# A minibinder against RNA-dependent RNA polymerase 1

The binder covers an exposed β-strand of the target, together with the loops around it. That target is RNA-dependent RNA polymerase 1 from Fagales, possibly a single domain of it, and the binder is a 72-residue miniprotein. All structures and binding outcomes described here are computed, not measured.

Target sequence: MYNIALHFGYQTSRESFSVLWKQENVFVEFDSKKRNLYFDFPYLSEKYKPEISYENIWQIQHHQPRGQAKNFLLIPLLGAPRIYVEDHTRHWVREVDFTSSCCIGQSSALCLEVPQKEQLPKFHGDFVSYKKNEGPFAQEDNHAELKS

Starting design: MSEYARRIRAAIDNLKLQLRTTFGASAARLTATVEEHEDGDLRYATVTVTGEDADGDTWTLIATVPDDRRRQ

Here is the predicted structure of the unmutated complex.
Amino acid sequence: MYNIALHFGYQTSRESFSVLWKQENVFVEFDSKKRNLYFDFPYLSEKYKPEISYENIWQIQHHQPRGQAKNFLLIPLLGAPRIYVEDHTRHWVREVDFTSSCCIGQSSALCLEVPQKEQLPKFHGDFVSYKKNEGPFAQEDNHAELKS
Amino acid sequence: MSEYARRIRAAIDNLKLQLRTTFGASAARLTATVEEHEDGDLRYATVTVTGEDADGDTWTLIATVPDDRRRQ
């Protein structure tokens, strides 16, 4: 996915996201072979690649506001993204959080603004909701409609 | 019922509950899809539940349930 708006921060409600750091015109890839989600963008004359392993993604939330041209992907994070920078030999090397206040590392979620016409990527991964002491997700049984 | 099938059902129920309680989706408009996948040693199911809130917005929650016997 090209030309995506990327926001790191935290969700304050189902409809509200507090942005700590943002970047426009980001390349986004859900790589099922490597089992990671990565972002690729130029910033301050460098090329950065934040990377999130699928094991650190327990859920993806897709919001399609009625009558709007943009949709939103919200991805809660279980751990900080790994950050890579491309060096002068064009190899990706680990880098510290390049934001002034560790904004990416402090984020509990990310949000992507995607055009309505963009096809959602198919996830092939192992992100399981398993916050062990989160009783409501493990205990509630509701059969409003069955489709599977 | 296998443990894997039980986890898939629990995931569906948890996502449906989350859509109703956190996202305000109507219980009558919840739809669930399960896609099973196998990739080498990895076997898992992708669970997708979609609902519509009072504003007419569509919310889709996606989670993956691994087959623990195949996670090695």
């Amino acid at each position: 996915m090209y030309n995506i708006a990327l926001h790191f921060g935290y969700q304050t409600s189902r409809e509200s996201f507090s942005v700590l750091w943002k970047q426009e015109n980001v390349f986004v890839e859900f790589d099922s072979k490597k089992r990671n989600l990565y972002f690729d963008f130029p910033y301050l004359s460098e090329k950065y690649k934040p990377e999130i392993s699928y094991e650190n993604i327990w859920q993806i939330q897709h919001h399609q506001p009625r009558g709007q041209a943009k949709n939103f992907l919200l991805i809660p994070l279980l751990g900080a993204p790994r950050i890579y920078v491309e060096d002068h030999t064009r190899h990706w090397v680990r880098e510290v959080d390049f934001t002034s206040s560790c904004c990416i590392g402090q984020s509990s979620a990310l949000c992507l603004e995607v055009p309505q016409k963009e096809q959602l990527p198919k996830f092939h991964g192992d992100f399981v909701s398993y916050k062990k002491n989160e009783g409501p997700f493990a205990q509630e049984d509701n059969h409003a409609e069955l489709k599977s | 019922m296998s443990e894997y099938a039980r986890r898939i059902r629990a995931a569906i129920d948890n996502l449906k509950l989350q859509l109703r309680t956190t996202f305000g989706a109507s219980a009558a408009r919840l739809t669930a899809t399960v896609e099973e996948h196998e990739d080498g040693d990895l076997r898992y199911a992708t669970v997708t539940v979609t609902g519509e809130d009072a504003d007419g917005d569509t919310w889709t929650l996606i989670a993956t349930v691994p087959d623990d016997r195949r996670r090695q």

In the starting model, binder strand 3 pairs with the target strand: binder Thr58, Thr60 and Ile62 form backbone hydrogen bonds with target Gln64, His62 and Ile60, respectively. Binder strands 1 and 2 reach the target loop around His124, while helix 1 approaches target Arg14, Gln59 and Phe137. Each mutant is made from the running best and compared with it.

## Strand 2, helix 1 and the start of strand 3

In binder strand 2, p.Leu42His is predicted to be harmless. Leucine only grazes target Arg35, and histidine finds no steady partner, so little appears to be lost. The starting design remains the running best.

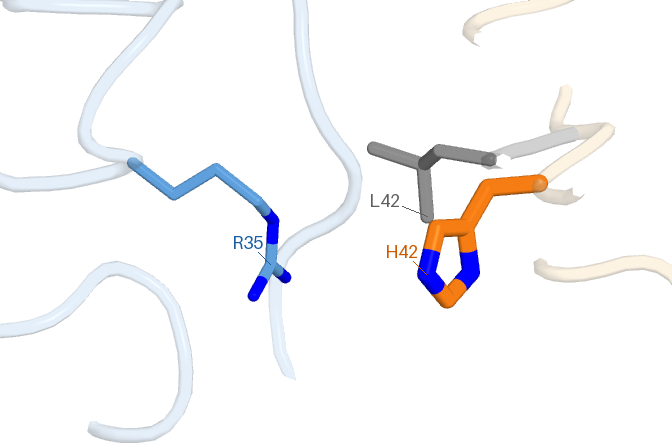
The p.Leu42His change beside target Arg35, with the old side chain in gray, the new one in orange and target residues in blue. These views use one predicted model apiece and draw its polar contacts as dashes; a bond that most other predictions lack is treated as absent in the text.

Together, p.Gln18Arg in helix 1 and p.Asp57Leu in strand 3 are predicted to be very harmful. Binder Gln18 hydrogen-bonds to target Gln59, and binder Asp57 to target His63 and the Arg66 backbone. The mutant cannot be placed reliably on the target. Leucine's side chain cannot accept hydrogen bonds and arginine adds length and charge, so either change could be responsible.

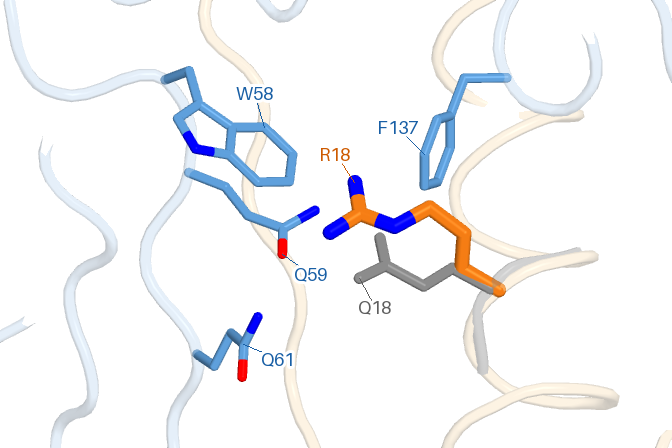
The p.Gln18Arg change, laid onto the earlier pose, with target Trp58, Gln59, Gln61 and Phe137.

The helix 1 change p.Arg20Lys is predicted to be harmless. It keeps the positive charge and gives up only a faint contact with target Asn142. The running best stands.

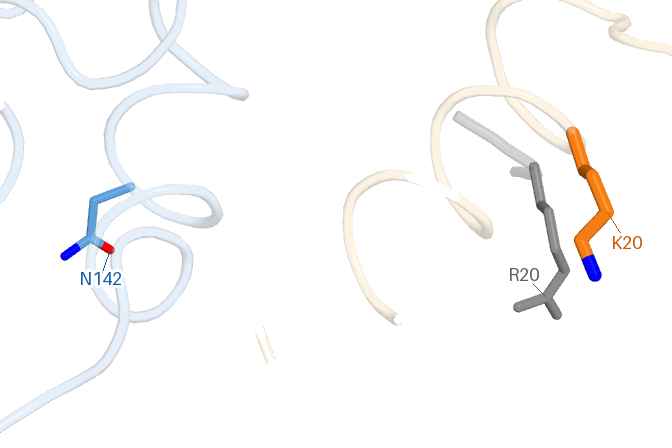
The p.Arg20Lys change near target Asn142.

## Strand 3 and the neighbouring target loops

A mutant combining p.Leu42Arg with p.Thr64Ser, in strand 3, is predicted to be helpful. Binder Arg42 packs against target Arg35 despite their like charges. Where binder Thr64 only rested on target Phe127, Ser64 also lies against Asp126 and hydrogen-bonds to the backbone of Gly125 and Phe127. In the shifted pose, binder Tyr44 bonds to the target His124 backbone. Losing a methyl group may let the hydroxyl sit closer to this loop, though the two changes cannot be credited separately. Both enter the running best.

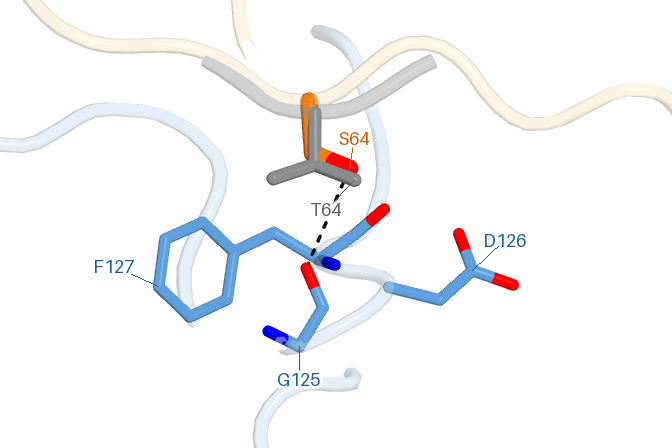
The p.Thr64Ser change with target Gly125, Asp126 and Phe127.

For p.Leu61Gln, midway along strand 3, the prediction is very harmful. Binder Leu61 packs against target Gln59 and Gln61, whereas its replacement reaches only the latter. The pose moves, and binder Tyr44 and Ser64 lose some of their hold on the target's His124–Phe127 loop. A nonpolar side chain probably suits this spot because it can cover the glutamines without needing hydrogen-bond partners of its own.

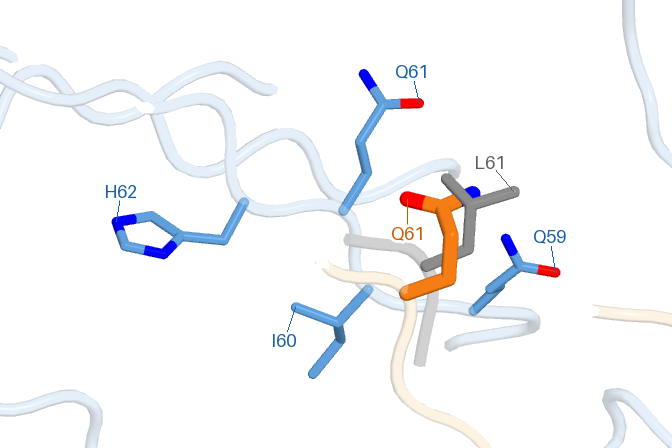
The p.Leu61Gln change opposite target Gln59, Ile60, Gln61 and His62.

Also in strand 3, p.Trp59His is predicted to be harmless. Tryptophan spreads over target Arg14, Glu15 and His63. The smaller histidine reaches only His63 but hydrogen-bonds to it, while binder Asp57 loses touch with that residue. The exchange seems roughly even, and Trp59 stays.

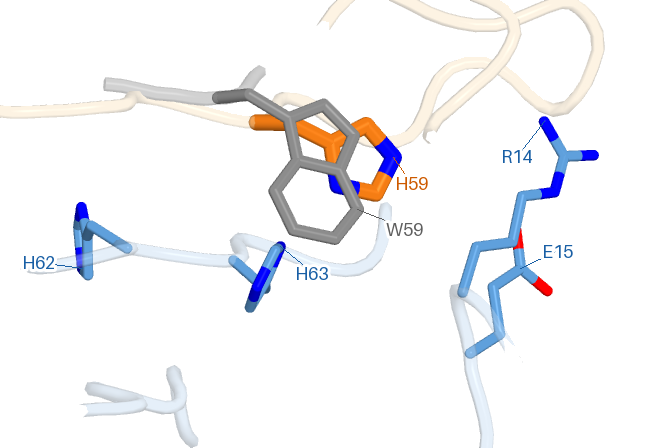
The p.Trp59His change with target Arg14, Glu15, His62 and His63.

The strand 3 pair p.Ser64Arg and p.Pro66Asn is predicted to be harmful. Binder Arg64 merely brushes target Tyr130, without serine's bonds to the loop backbone, and Asn66 loses proline's light contact with target Asp126 and Phe127. Binder Tyr44 also leaves the loop, although binder Asp39 gains a salt bridge to target Arg35. Arginine may be too long for the serine's place, but the proline change could also contribute.

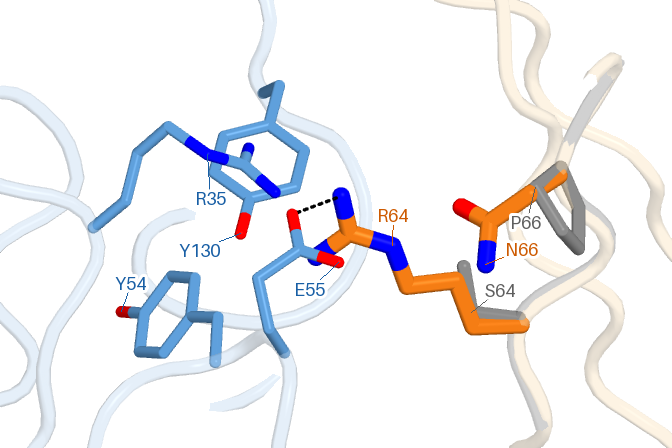
The p.Ser64Arg and p.Pro66Asn changes with target Arg35, Tyr54, Glu55 and Tyr130, the old binder laid onto the new pose.

Combining p.Ala11Arg in helix 1 with p.Asp57Tyr gives a mutant predicted to be harmful. Binder Ala11 rests on target Tyr130, while Arg11 instead packs on Trp58 and bonds to its backbone. Binder Tyr57 still touches target Pro65 but lacks aspartate's hydrogen bonds to His63 and the Arg66 backbone. The adjacent backbone pairing of binder Thr58 with target Gln64 also opens, suggesting that one or both larger side chains disturb this end of the sheet.

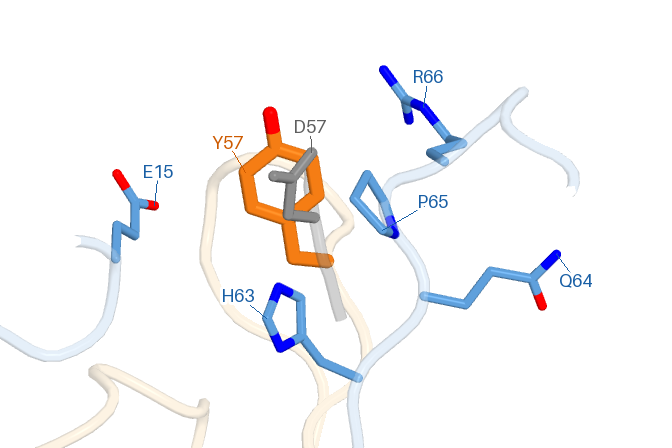
The p.Asp57Tyr change with target Glu15, His63, Gln64, Pro65 and Arg66.

## Side chains around the strand pair

Shortening a helix 1 side chain with p.Leu15Ala is predicted to be harmless. Leucine has only marginal contact with target Gln59 and Tyr130, so its loss presumably costs little. The change is not kept.

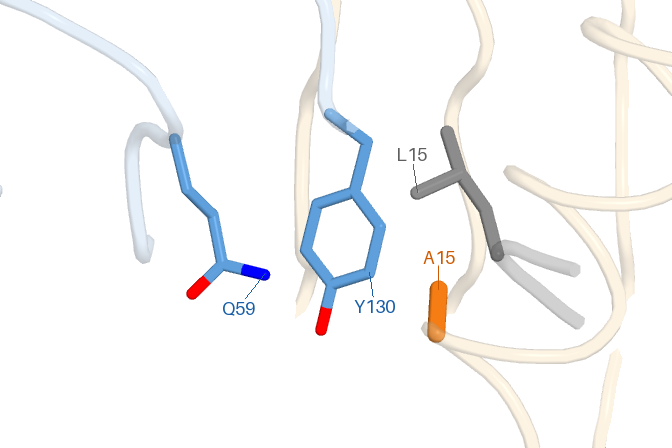
The p.Leu15Ala change near target Gln59 and Tyr130.

In strand 3, p.Thr58His is predicted to be harmless. Both residues pack against target Gln64 and pair with its backbone, a main-chain interaction that histidine can supply as readily as threonine. Thr58 stays in the running best.

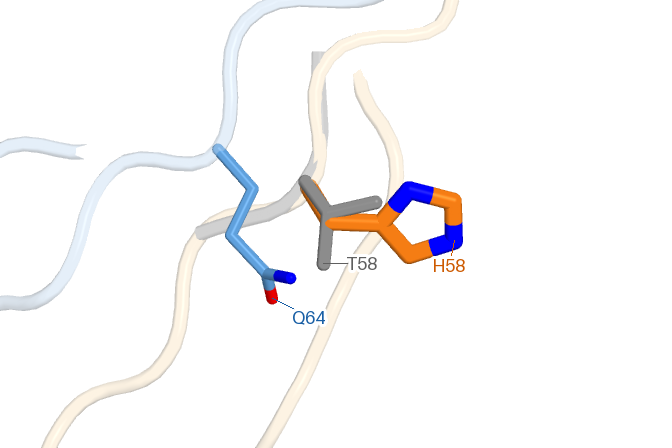
The p.Thr58His change opposite target Gln64.

A mutant carrying p.His37Val in strand 1 is predicted to be harmless. Binder His37 packs on target His124 and hydrogen-bonds to it, whereas valine scarcely reaches it. That bond appears dispensable, perhaps because water can take its place. The running best is unchanged.

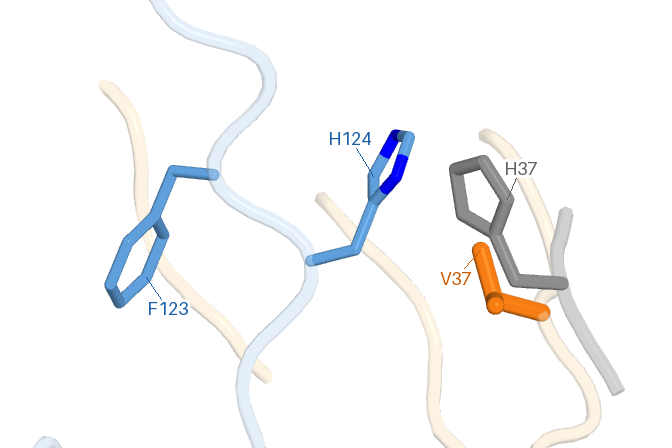
The p.His37Val change with target Phe123 and His124.

Within helix 1, p.Arg9Asp and p.Phe23His are jointly predicted to be harmless. Binder position 9 has no steady target contact with either charge. Binder Phe23 lies against target Arg14, while His23 only skims Glu15 and Gln61, suggesting that the phenyl ring contributes little. Neither change is carried forward.

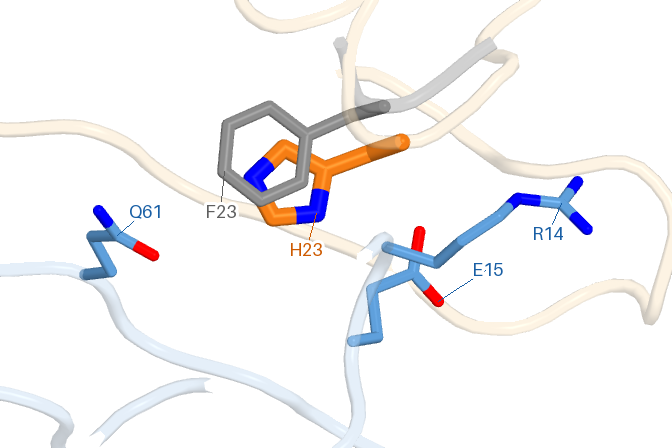
The p.Phe23His change with target Arg14, Glu15 and Gln61.

The prediction for p.Tyr44Pro, in strand 2, is harmless. Binder Tyr44 covers target His124, Gly125 and Asp126 and bonds to the His124 backbone, while proline just grazes Arg35. As the pose shifts, binder Arg42 leaves target Arg35 and binder Arg43 forms a salt bridge with target Asp126. That bridge may offset the losses, even though proline usually fits strands poorly. Tyr44 is retained.

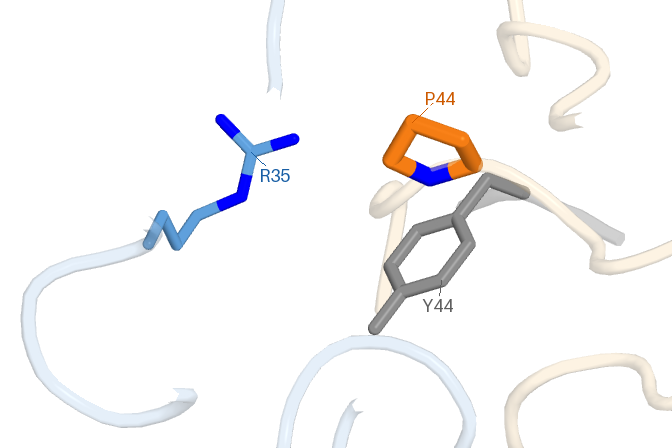
The p.Tyr44Pro change near target Arg35, the old binder laid onto the new pose.

## Along strand 3 and across to strand 2

When p.Asp13Trp in helix 1 accompanies p.Asp57Tyr, the mutant is predicted to be very harmful. Binder Trp13 reaches target Phe137, where aspartate had no steady contact. Binder Tyr57 packs on target His63 and Pro65 but again lacks aspartate's hydrogen bonds, and binder Thr58 stops packing on target Gln64. Every mutant that replaces Asp57 fares worse, hinting that a short hydrogen-bond acceptor suits this site, although each carries a second change.

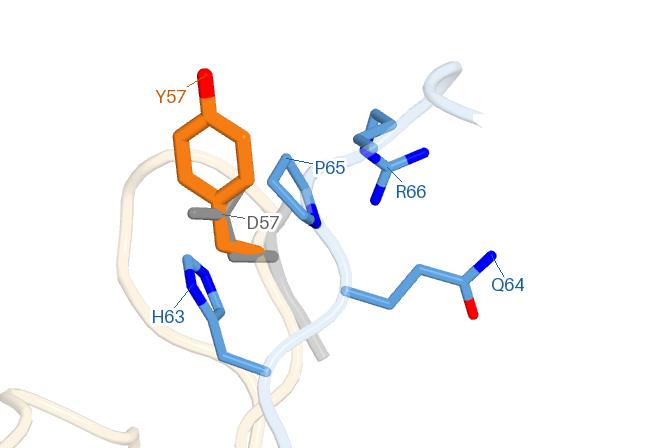
The p.Asp57Tyr change with target His63, Gln64, Pro65 and Arg66.

The adjacent changes p.Leu61Arg and p.Ile62Arg are predicted to be very harmful. Binder Leu61 covers target Gln59 and Gln61, and binder Ile62 packs against target Ile60 and Phe123 while pairing with the Ile60 backbone. No dependable pose emerges for the mutant. Burying long, charged side chains in place of this nonpolar packing is probably costly, though the share of each is unknown.

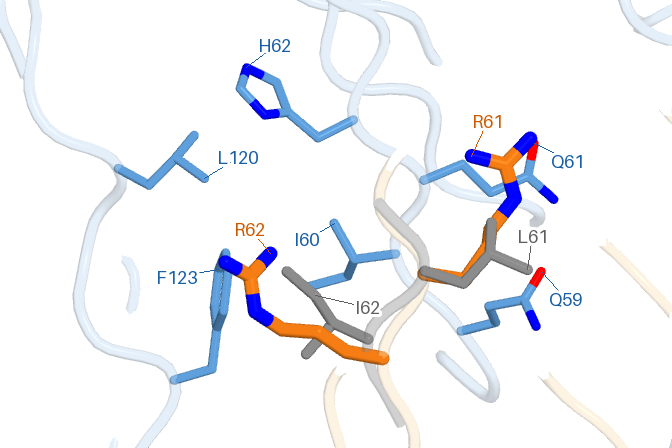
The p.Leu61Arg and p.Ile62Arg changes, laid onto the earlier pose, with target Gln59 to His62, Leu120 and Phe123.

Further along strand 3, p.Ala63Asn is predicted to be helpful. Alanine sits at the edge of contact with target Trp58, Ser129 and Tyr130. Asparagine packs against target Gln59 and hydrogen-bonds to it, as amide groups readily do with one another. This seems to outweigh the loss of hydrogen bonds from binder Tyr44 and Thr46 to the backbone of target His124 and Phe123. The mutant becomes the running best.

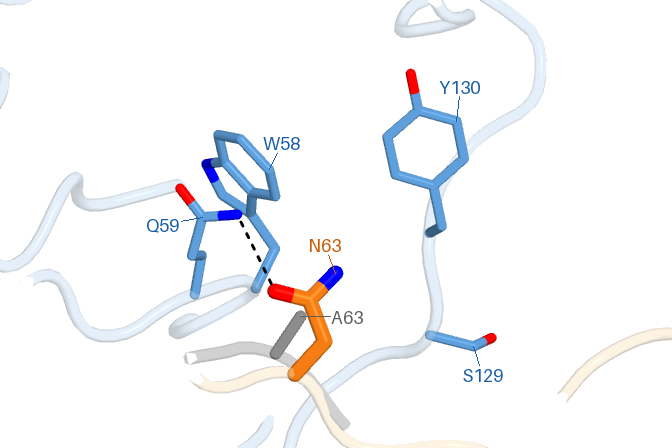
The p.Ala63Asn change with target Trp58, Gln59, Ser129 and Tyr130.

At the far end of strand 3, p.Pro66Tyr is predicted to be harmful. Binder Pro66 packs on target Ser129, whereas tyrosine hydrogen-bonds to target Arg35, and binder Ser64 no longer lies against target Asp126. Proline's compact, rigid ring may help seat the strand beside the loop, which would also fit the result for the Asn66-containing mutant.

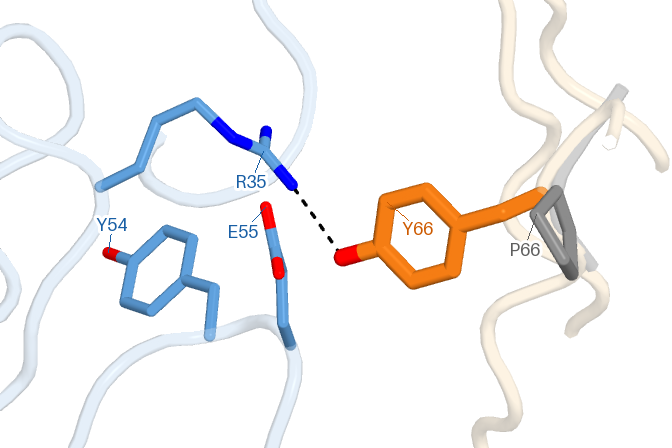
The p.Pro66Tyr change with target Arg35, Tyr54 and Glu55, the old binder laid onto the new pose.

Reversing a charge with p.Arg42Glu is predicted to be harmful. In the running best, binder Arg42 lies against target Arg35 and forms a salt bridge with target Asp126. Glutamate bridges to Arg35 instead, and binder Tyr44 and Ser64 both lose their packing on Asp126. Holding the acidic loop thus appears to matter more than complementing Arg35.

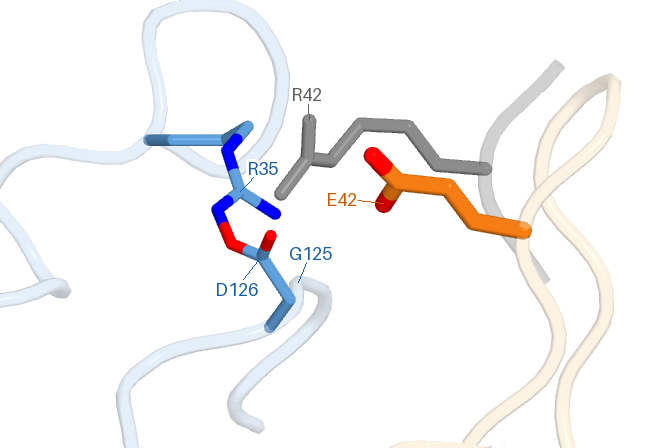
The p.Arg42Glu change with target Arg35, Gly125 and Asp126.

## The resulting interface

The best design overall carries p.Leu42Arg, p.Ala63Asn and p.Thr64Ser. It is predicted to bind much better than the starting design, and its interface is modelled with confidence.

Final design: MSEYARRIRAAIDNLKLQLRTTFGASAARLTATVEEHEDGDRRYATVTVTGEDADGDTWTLINSVPDDRRRQ

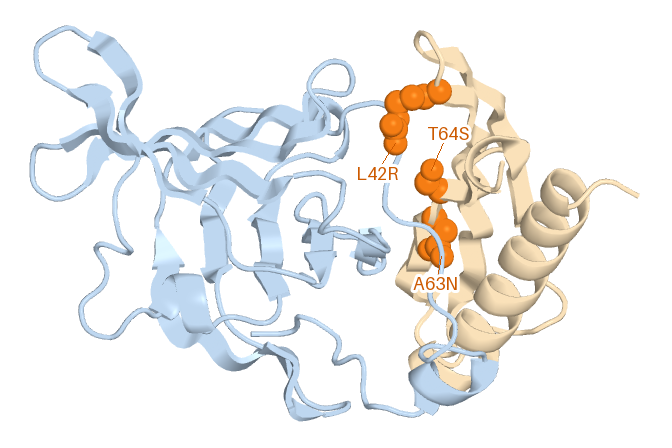
The whole final complex, with the target in pale blue, the binder in pale orange and side chains that differ from the start as orange spheres.

The predictions favor a binder strand whose positions 58, 60 and 62 pair with the backbone of target Gln64, His62 and Ile60. Along it, they favor leucine at binder position 61 over the target's glutamines and asparagine at 63 for target Gln59. With less certainty, since these were only changed in pairs, they favor nonpolar Ile62 against target Ile60 and Phe123, and the hydrogen bonds of binder Asp57 and Gln18.

Beside the target's Gly125–Ser129 loop, the preferred binder residues are a small hydroxyl-bearing one at 64, proline at 66 and arginine at 42 to meet target Asp126. Binder positions 9, 15, 20, 23, 37, 44, 58 and 59 tolerate the substitutions tried. The predictions argue against glutamine or arginine at 61, an acid at 42 and a large aromatic at 66, and more tentatively against arginine at 62 or 64 and leucine or tyrosine at 57.